Designing a minibinder against an Acetobacteraceae heme-binding protein

The target was a heme-binding protein from Acetobacteraceae, or possibly one domain of it.

Target sequence: MQLATALDYIDRALQIARERGVKVAVAVVDAGGHLVAFKKDDGTQLGSIELALSKARTSALFLRPTEDMEKALHAGKTMIAALPNVLPAGGGAPIMVNGAVIGALGLSGGEGETDARLAEVTIKAFGIS

Starting binder sequence: SNEPKSAEEYGRILAGTPPEERPDKVMEIFDDAIEKFGGDPRRALERLIQAMARFREIVAAAQ

Modelled complex:
């Protein structure tokens, strides 16, 4: 994961969120879950900074959207709620190149499933992967 | 065997898995670790984190 690539994802996420009237914090981590870049819009909810980072790390670890973990929890896999440093809440998505996960994006600031949809649309904007 | 696999073993399983199949394999490995640690998700998570680190080292060394 290159810094320039991470910033392109973040700027697109901010653009898409603004178009939908949502203020978000956005983080990109590398494949090891280490922070590469972060931005937030002015007026983003106070707790969104840590949540965005946690969603990015969770997605990088499990190689899947964090919404998948949220759905599993709601379907009865309750041990997910006890996992330290794992956030089963939509808004995290893997960043893939040639089918391989090179990092992940985490986004927080909306309500309900809005964060999950914003993350999904952002990833799709970068080459339909 | 009902013993938990090592981080090396799980990491090698992931490295030998086609990239498009790895998301499902990660969940399979995690579920296997939970079962083998007697339903302890925290020990399984620790093992998964170690396995993912080893997996990334194996892939990096092959490039």
């Amino acid at each position: 994961m290159q810094l320039a690539t991470a910033l392109d994802y973040i700027d697109r996420a901010l653009q898409i969120a603004r178009e939908r009237g949502v203020k978000v914090a956005v983080a990109v981590v590398d494949a090891g879950g280490h922070l590469v870049a972060f931005k937030k819009d002015d007026g983003t909810q106070l707790g969104s900074i840590e949540l965005a980072l946690s969603k990015a790390r969770t997605s990088a670890l499990f190689l899947r959207p964090t919404e998948d973990m949220e759905k599993a929890l709601h379907a009865g896999k309750t041990m997910i709620a006890a996992l330290p440093n794992v956030l089963p809440a939509g808004g995290g998505a893997p960043i893939m190149v040639n089918g391989a996960v090179i990092g992940a994006l985490g986004l927080s600031g909306g309500e309900g499933e809005t964060d999950a949809r914003l993350a999904e649309v952002t990833i799709k904007a970068f080459g339909i992967s | 065997s009902n013993e938990p696999k090592s981080a090396e073993e799980y990491g090698r399983i992931l490295a030998g898995t086609p990239p498009e199949e790895r998301p499902d394999k990660v969940m399979e490995i995690f579920d296997d670790a939970i079962e083998k640690f007697g339903g302890d998700p925290r020990r399984a998570l620790e093992r998964l984190i170690q396995a993912m680190a080893r997996f990334r080292e194996i892939v990096a060394a092959a490039q």

Every structure and outcome described here came from computational prediction, and none was measured.

1. The binder mutation P23G replaced a proline in helix 2 that rested against target L63 and formed a backbone hydrogen bond with target R64. The change was predicted to be tolerated, and the starting design remained the incumbent. Glycine kept the hydrogen bond but lost the L63 contact, while binder P19 gained a contact with target G99. The proline ring itself seemed dispensable.

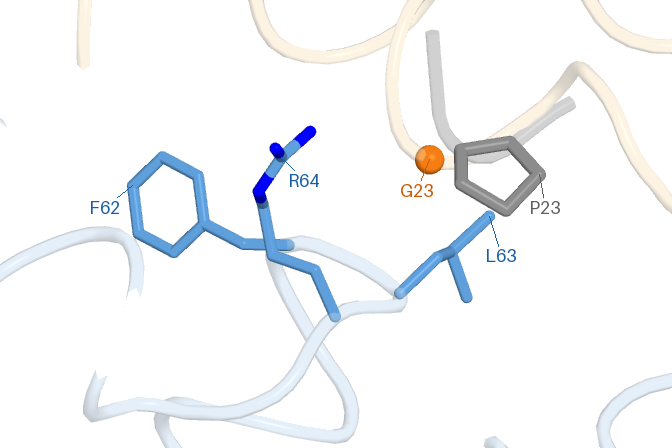
P23G beside target F62, L63 and R64, with the old side chain in gray, the new one in orange and target residues in blue. Each close-up shows one of several predicted models, with close polar atoms joined by dashes; a bond that most other predictions lack is treated as absent in the text.

2. D24V put valine in place of a helix 2 aspartate that formed a salt bridge with target R64. In silico the mutant matched the incumbent, which stayed. Valine only grazed R64 and had no charge to offer it, suggesting that this salt bridge contributed little on its own.

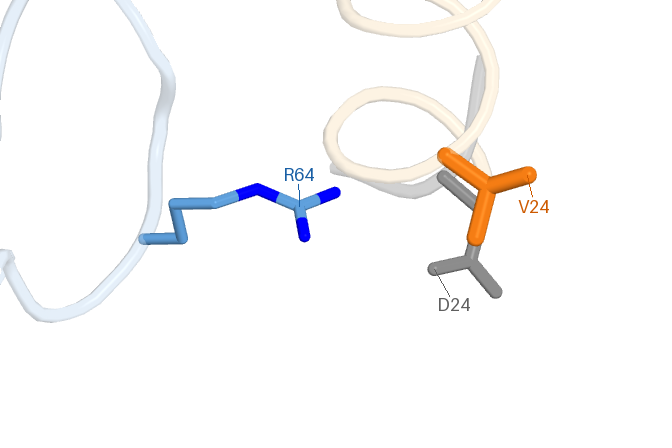
The binder's D24V mutation next to target R64.

3. In helix 3, M52I altered a methionine that lay against target L61 and L63. It was predicted to be severely damaging and was dropped. No reliable bound arrangement emerged. Both side chains are hydrophobic, so shape was the likely problem: flexible methionine can extend toward two leucines, whereas isoleucine is shorter and branches close to the backbone.

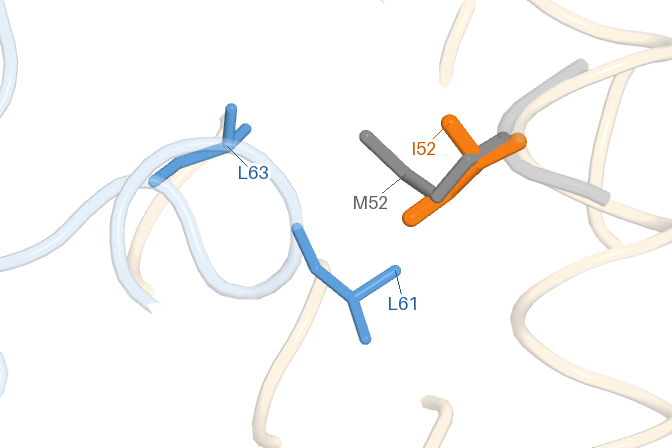
M52I on the binder, shown with target L61 and L63.

4. E20N exchanged a helix 2 glutamate, in marginal contact with target G99, for asparagine. The mutation was predicted to be harmless but brought no gain, and it was not kept. Asparagine made the same faint contact, so the negative charge appeared unnecessary here.

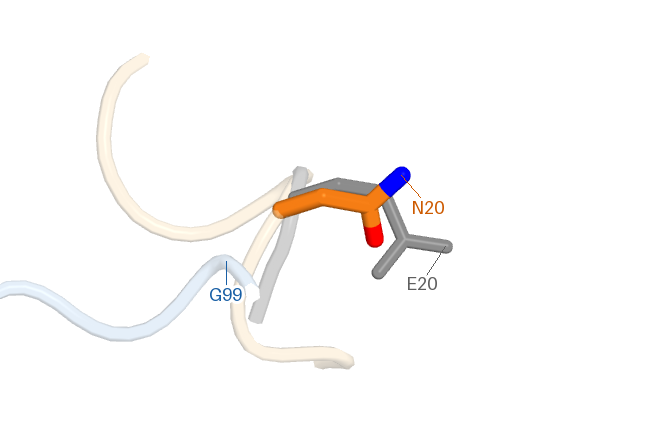
The E20N site on the binder, near target G99.

5. F30Y+R42I changed two helices at once. Binder F30, in helix 2, contacted target F62 and L83, while binder R42, in helix 3, hydrogen-bonded to the backbone of target A82. The pair was predicted to destabilize the complex greatly and was discarded. The binder could no longer be placed with confidence. Tyrosine may have pushed a hydroxyl into a nonpolar patch, and an isoleucine side chain cannot donate a hydrogen bond, but the two effects could not be separated.

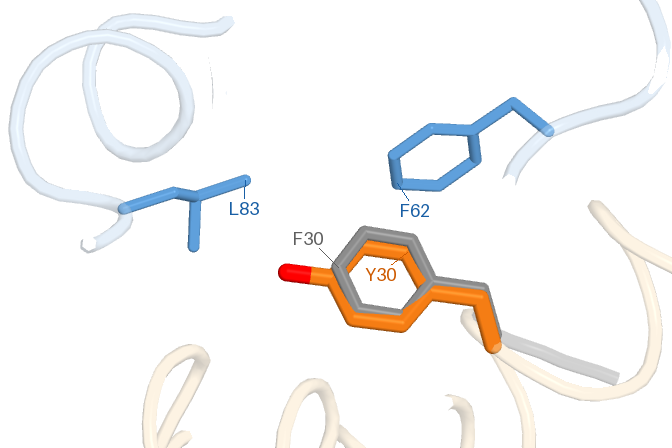
The binder's F30Y mutation with target F62 and L83.

6. M52A+R56A shortened two helix 3 side chains. The methionine touched target L61 and L63, and the arginine lay over target A31 and G32, hydrogen-bonding to the A31 backbone. This mutant underperformed the incumbent in silico and was set aside. Binder A52 scarcely reached L61, and binder A56 scarcely reached A31. Lost reach was the probable cause, although each mutation's share was unknown.

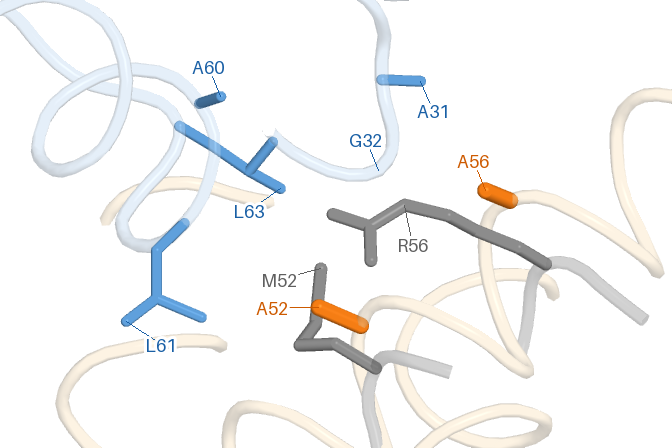
M52A+R56A on the binder, with target A31, G32, A60, L61 and L63.

7. R22V replaced a helix 2 arginine that only brushed target L63. It was predicted to be harmful, so the incumbent stood. The mutant had no dependable binding geometry, which so faint an original contact did not explain. Valine's poor fit to helices may have played a part.

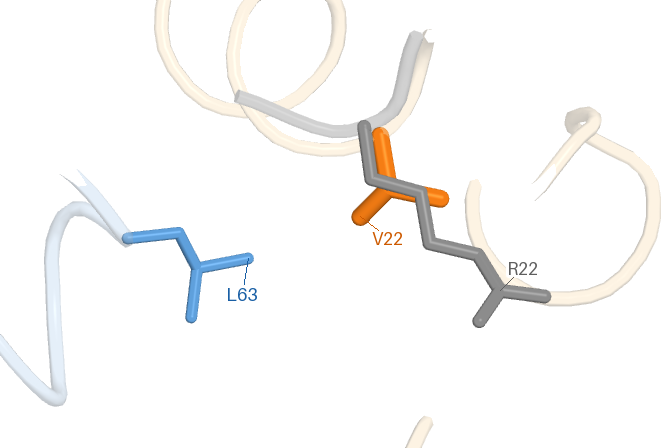
R22V on the binder, alongside target L63.

8. V26I added one carbon to a helix 2 valine seated against target F62 and L63. The mutation was predicted to destabilize the complex and was not carried forward. Isoleucine touched the same two residues, so the contacts gave no clear reason. The site may have been too snug for extra bulk.

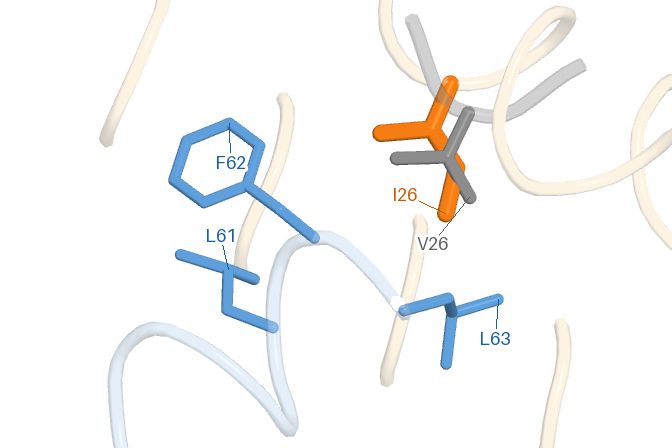
The binder's V26I mutation among target L61, F62 and L63.

9. E20D shortened the glutamate that skimmed target G99 while preserving its charge. The predicted effect was neutral, leaving the incumbent in place. Aspartate remained at the fringe of G99. Together with E20N, this suggested that position 20 had little influence on the interface.

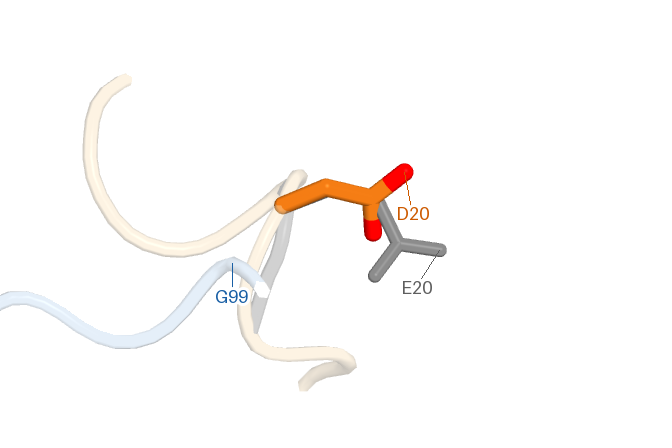
E20D on the binder, shown with target G99.

10. I34V removed one carbon from a helix 2 isoleucine that had no consistent contact with the target. The mutant outperformed the starting design in silico and became the incumbent. Valine made no lasting target contact either, but binder F30, one helical turn away, traded its contact with target F62 for one with target M79. The benefit may therefore have been indirect, with the smaller side chain letting its neighbor settle differently.

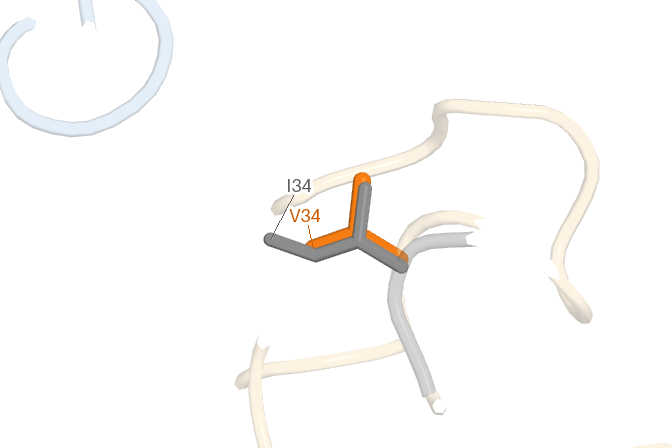
The binder's I34V mutation, with no target residue close enough to be drawn.

11. V26I+L48Y enlarged two hydrophobic residues. Binder V26 met target F62 and L63, and binder L48, in helix 3, met target L61 and F62. The combination was predicted to be highly damaging and was rejected. It yielded no trustworthy model of the complex. V26I alone had done less harm in the earlier background, so a bulky, hydroxyl-bearing tyrosine plausibly added to the trouble, though L48Y was not tested by itself.

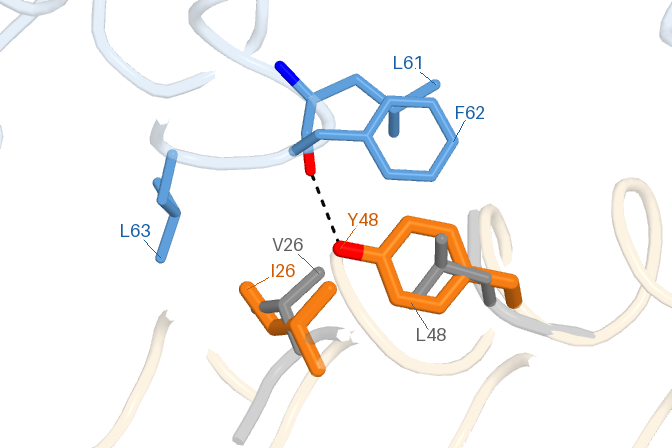
V26I+L48Y on the binder, with target L61, F62 and L63.

12. R42T substituted threonine for an arginine that, in this incumbent, leaned on target P84. The mutant underperformed in silico, and arginine was retained. Threonine made only glancing contact with target A82 and P84. In this background, the shorter side chain may have been unable to sit closely against that target loop.

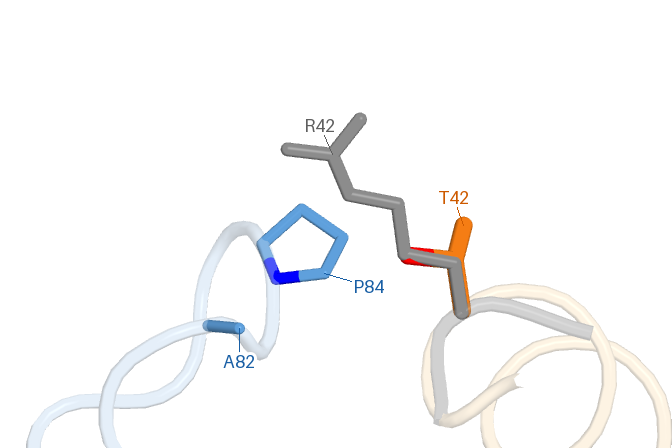
The binder's R42T mutation near target A82 and P84.

13. I49T placed a smaller, polar residue where a helix 3 isoleucine contacted target L61. It was predicted to be advantageous and joined I34V in a new incumbent. Threonine hardly touched L61, so added contact did not account for the gain. Less bulk may have allowed helix 3 to seat more comfortably.

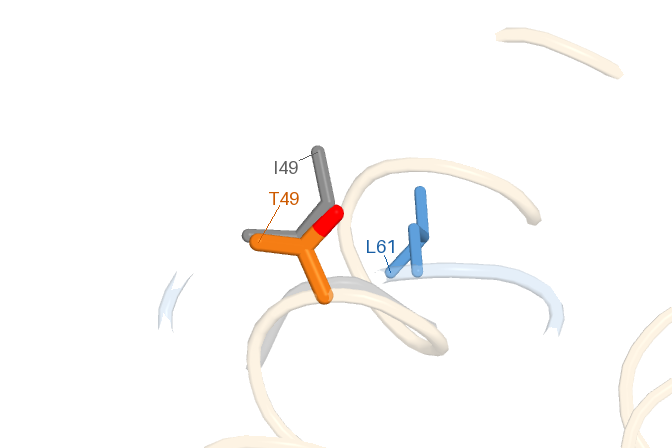
I49T on the binder, next to target L61.

14. P23E introduced an acid in place of the proline that touched target L63 and shared a backbone hydrogen bond with target R64. A large destabilization of the complex was predicted, and the mutant was discarded. Glutamate kept the hydrogen bond and lay against R64, but it also came close to target D68, and binder D24 lost its salt bridge to R64. Because P23G and D24V had been tolerated, repulsion from D68 was a likelier cause than loss of the ring or the bridge alone.

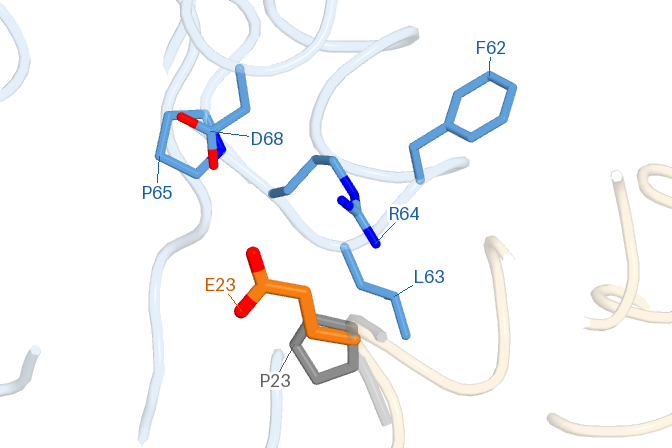
The binder's P23E mutation with target L63, R64, P65 and D68.

15. R56E reversed the charge of the arginine that covered target A31 and G32 and hydrogen-bonded to the A31 backbone. This was predicted to be very harmful, and the incumbent was unchanged. Glutamate still touched A31, but its hydrogen bond went to the G32 backbone. Arginine can donate hydrogen bonds to backbone carbonyls, whereas glutamate normally only accepts them, so this loop probably favored a long, positively charged donor.

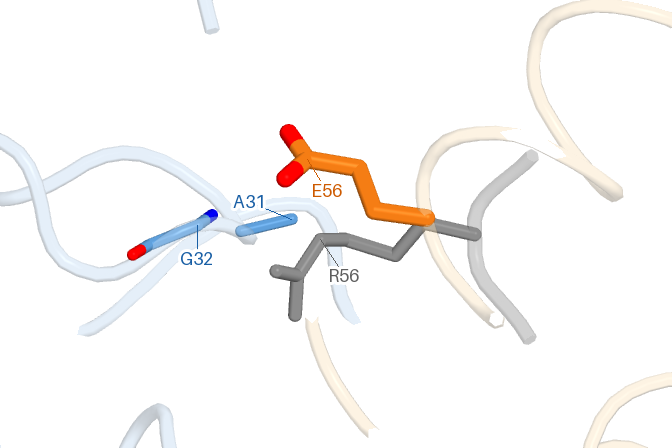
R56E on the binder, beside target A31 and G32.

16. R42W put tryptophan in place of an arginine that by now only grazed target A82 and P84. The mutant underperformed by a wide margin in silico and was dropped. Tryptophan nevertheless hydrogen-bonded to the A82 backbone and rested on P84. These contacts did not explain the loss, though accommodating a large, rigid ring may have strained the overall fit.

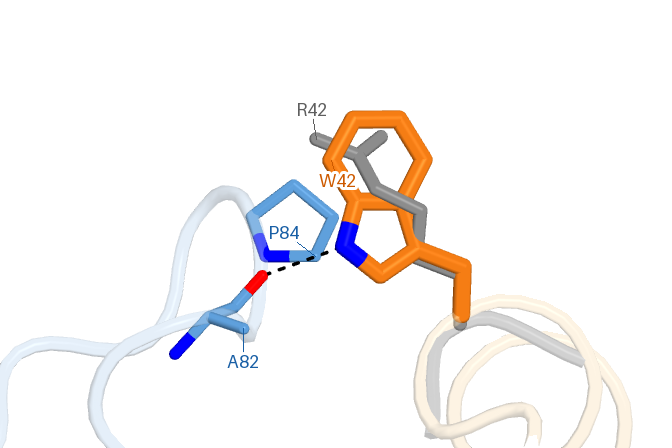
The binder's R42W mutation with target A82 and P84.

17. L14V+F30L trimmed two side chains. Binder L14, in helix 1, had no persistent target contact, while binder F30 touched target M79 and L83. The pair was predicted to stabilize the complex, and both mutations entered the incumbent. Binder L30 reached target F62 as well as M79 and L83. Elsewhere, binder V34 gained contact with M79, binder P41 shifted from M79 to target A82, and binder P23 replaced binder M27 in packing against target R64. Leucine may have fitted the hydrophobic patch better, but L14V could also have adjusted the binder's fold, so the credit belonged to the pair.

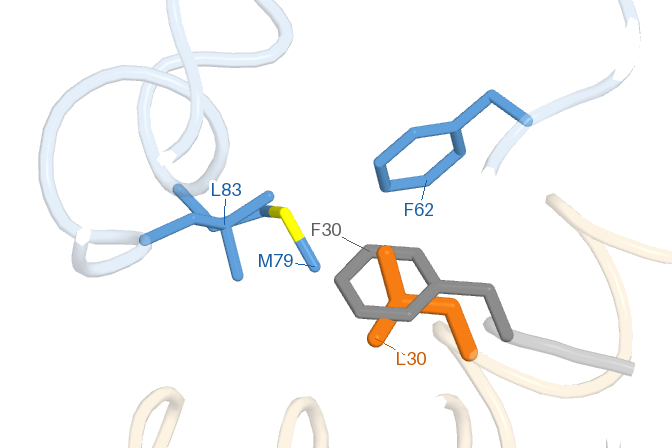
F30L on the binder, among target F62, M79 and L83.

18. R42T was tried again in the new incumbent, where the arginine lay against target P84. Here it was predicted to be tolerated, although it was not adopted. Threonine maintained the P84 contact that had weakened in mutant 12. The intervening mutations had perhaps brought the loop within reach of a short side chain, illustrating how a mutation's effect can depend on its background.

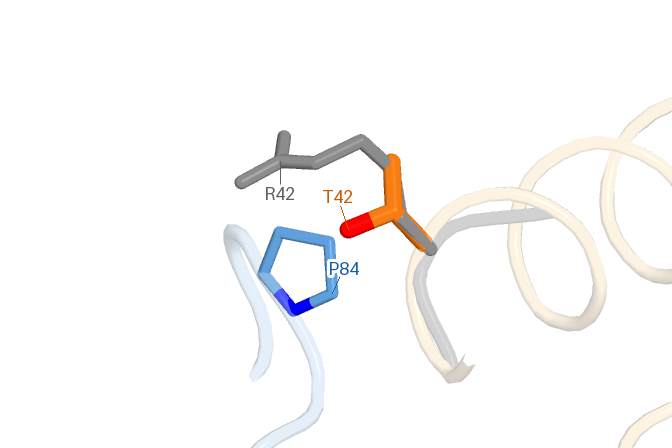
The binder's R42T mutation beside target P84.

19. D31E lengthened a helix 2 aspartate that formed a salt bridge with target K77. The change was predicted to be harmless, with no advantage over the incumbent, which was kept. Glutamate preserved the bridge, while binder M27 lost its contact with K77. The flexible lysine could probably accommodate either acid.

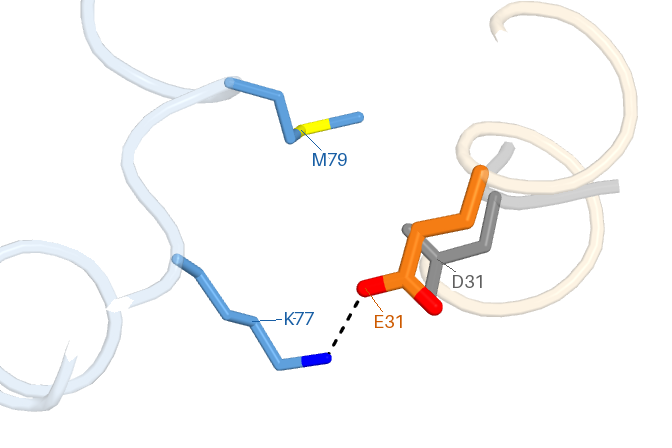
D31E on the binder, with target K77 and M79.

The best design overall was mutant 17, which carried L14V+F30L+I34V+I49T. It far outperformed the starting design in silico, and its interface was predicted with confidence.

Final binder sequence: SNEPKSAEEYGRIVAGTPPEERPDKVMEILDDAVEKFGGDPRRALERLTQAMARFREIVAAAQ

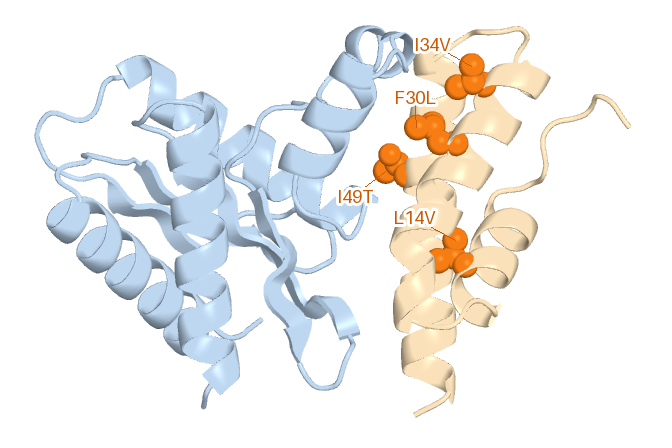
The whole final complex, with the target in pale blue, the binder in pale orange and side chains that differ from the start as orange spheres.

The predictions favored a binder that covered the target's hydrophobic surface with closely fitted nonpolar side chains from helices 2 and 3. Binder V26, M27, L48 and M52 together engaged target L61, F62 and L63, with valine preferred to isoleucine at 26 and flexible methionine strongly preferred to isoleucine at 52. Binder L30 spanned target F62, M79 and L83, while binder V34, P41 and L45 extended the coverage across target M79, A82, P84 and V86. Every accepted mutation made a side chain smaller: valine at 34, threonine at 49, and leucine at 30 together with valine at 14.

Among the binder's polar contacts, the predictions favored arginine at 56, hydrogen-bonded to the backbone of target A31. Position 23 accepted proline or glycine, both of which kept the backbone hydrogen bond with target R64. Binder D24 and D31 paired with target R64 and K77, although the first bridge was dispensable and the second accepted either acid. Binder position 20 was permissive, and position 42 suited arginine or, in the final background, threonine.

The changes to avoid in the binder, according to the predictions, were glutamate at 23 near target D68, glutamate at 56, valine at 22, isoleucine at 26 or 52, and tryptophan at 42. Shortening 52 and 56 together was also disfavored, as were both double mutants that introduced a tyrosine facing the target's hydrophobic surface.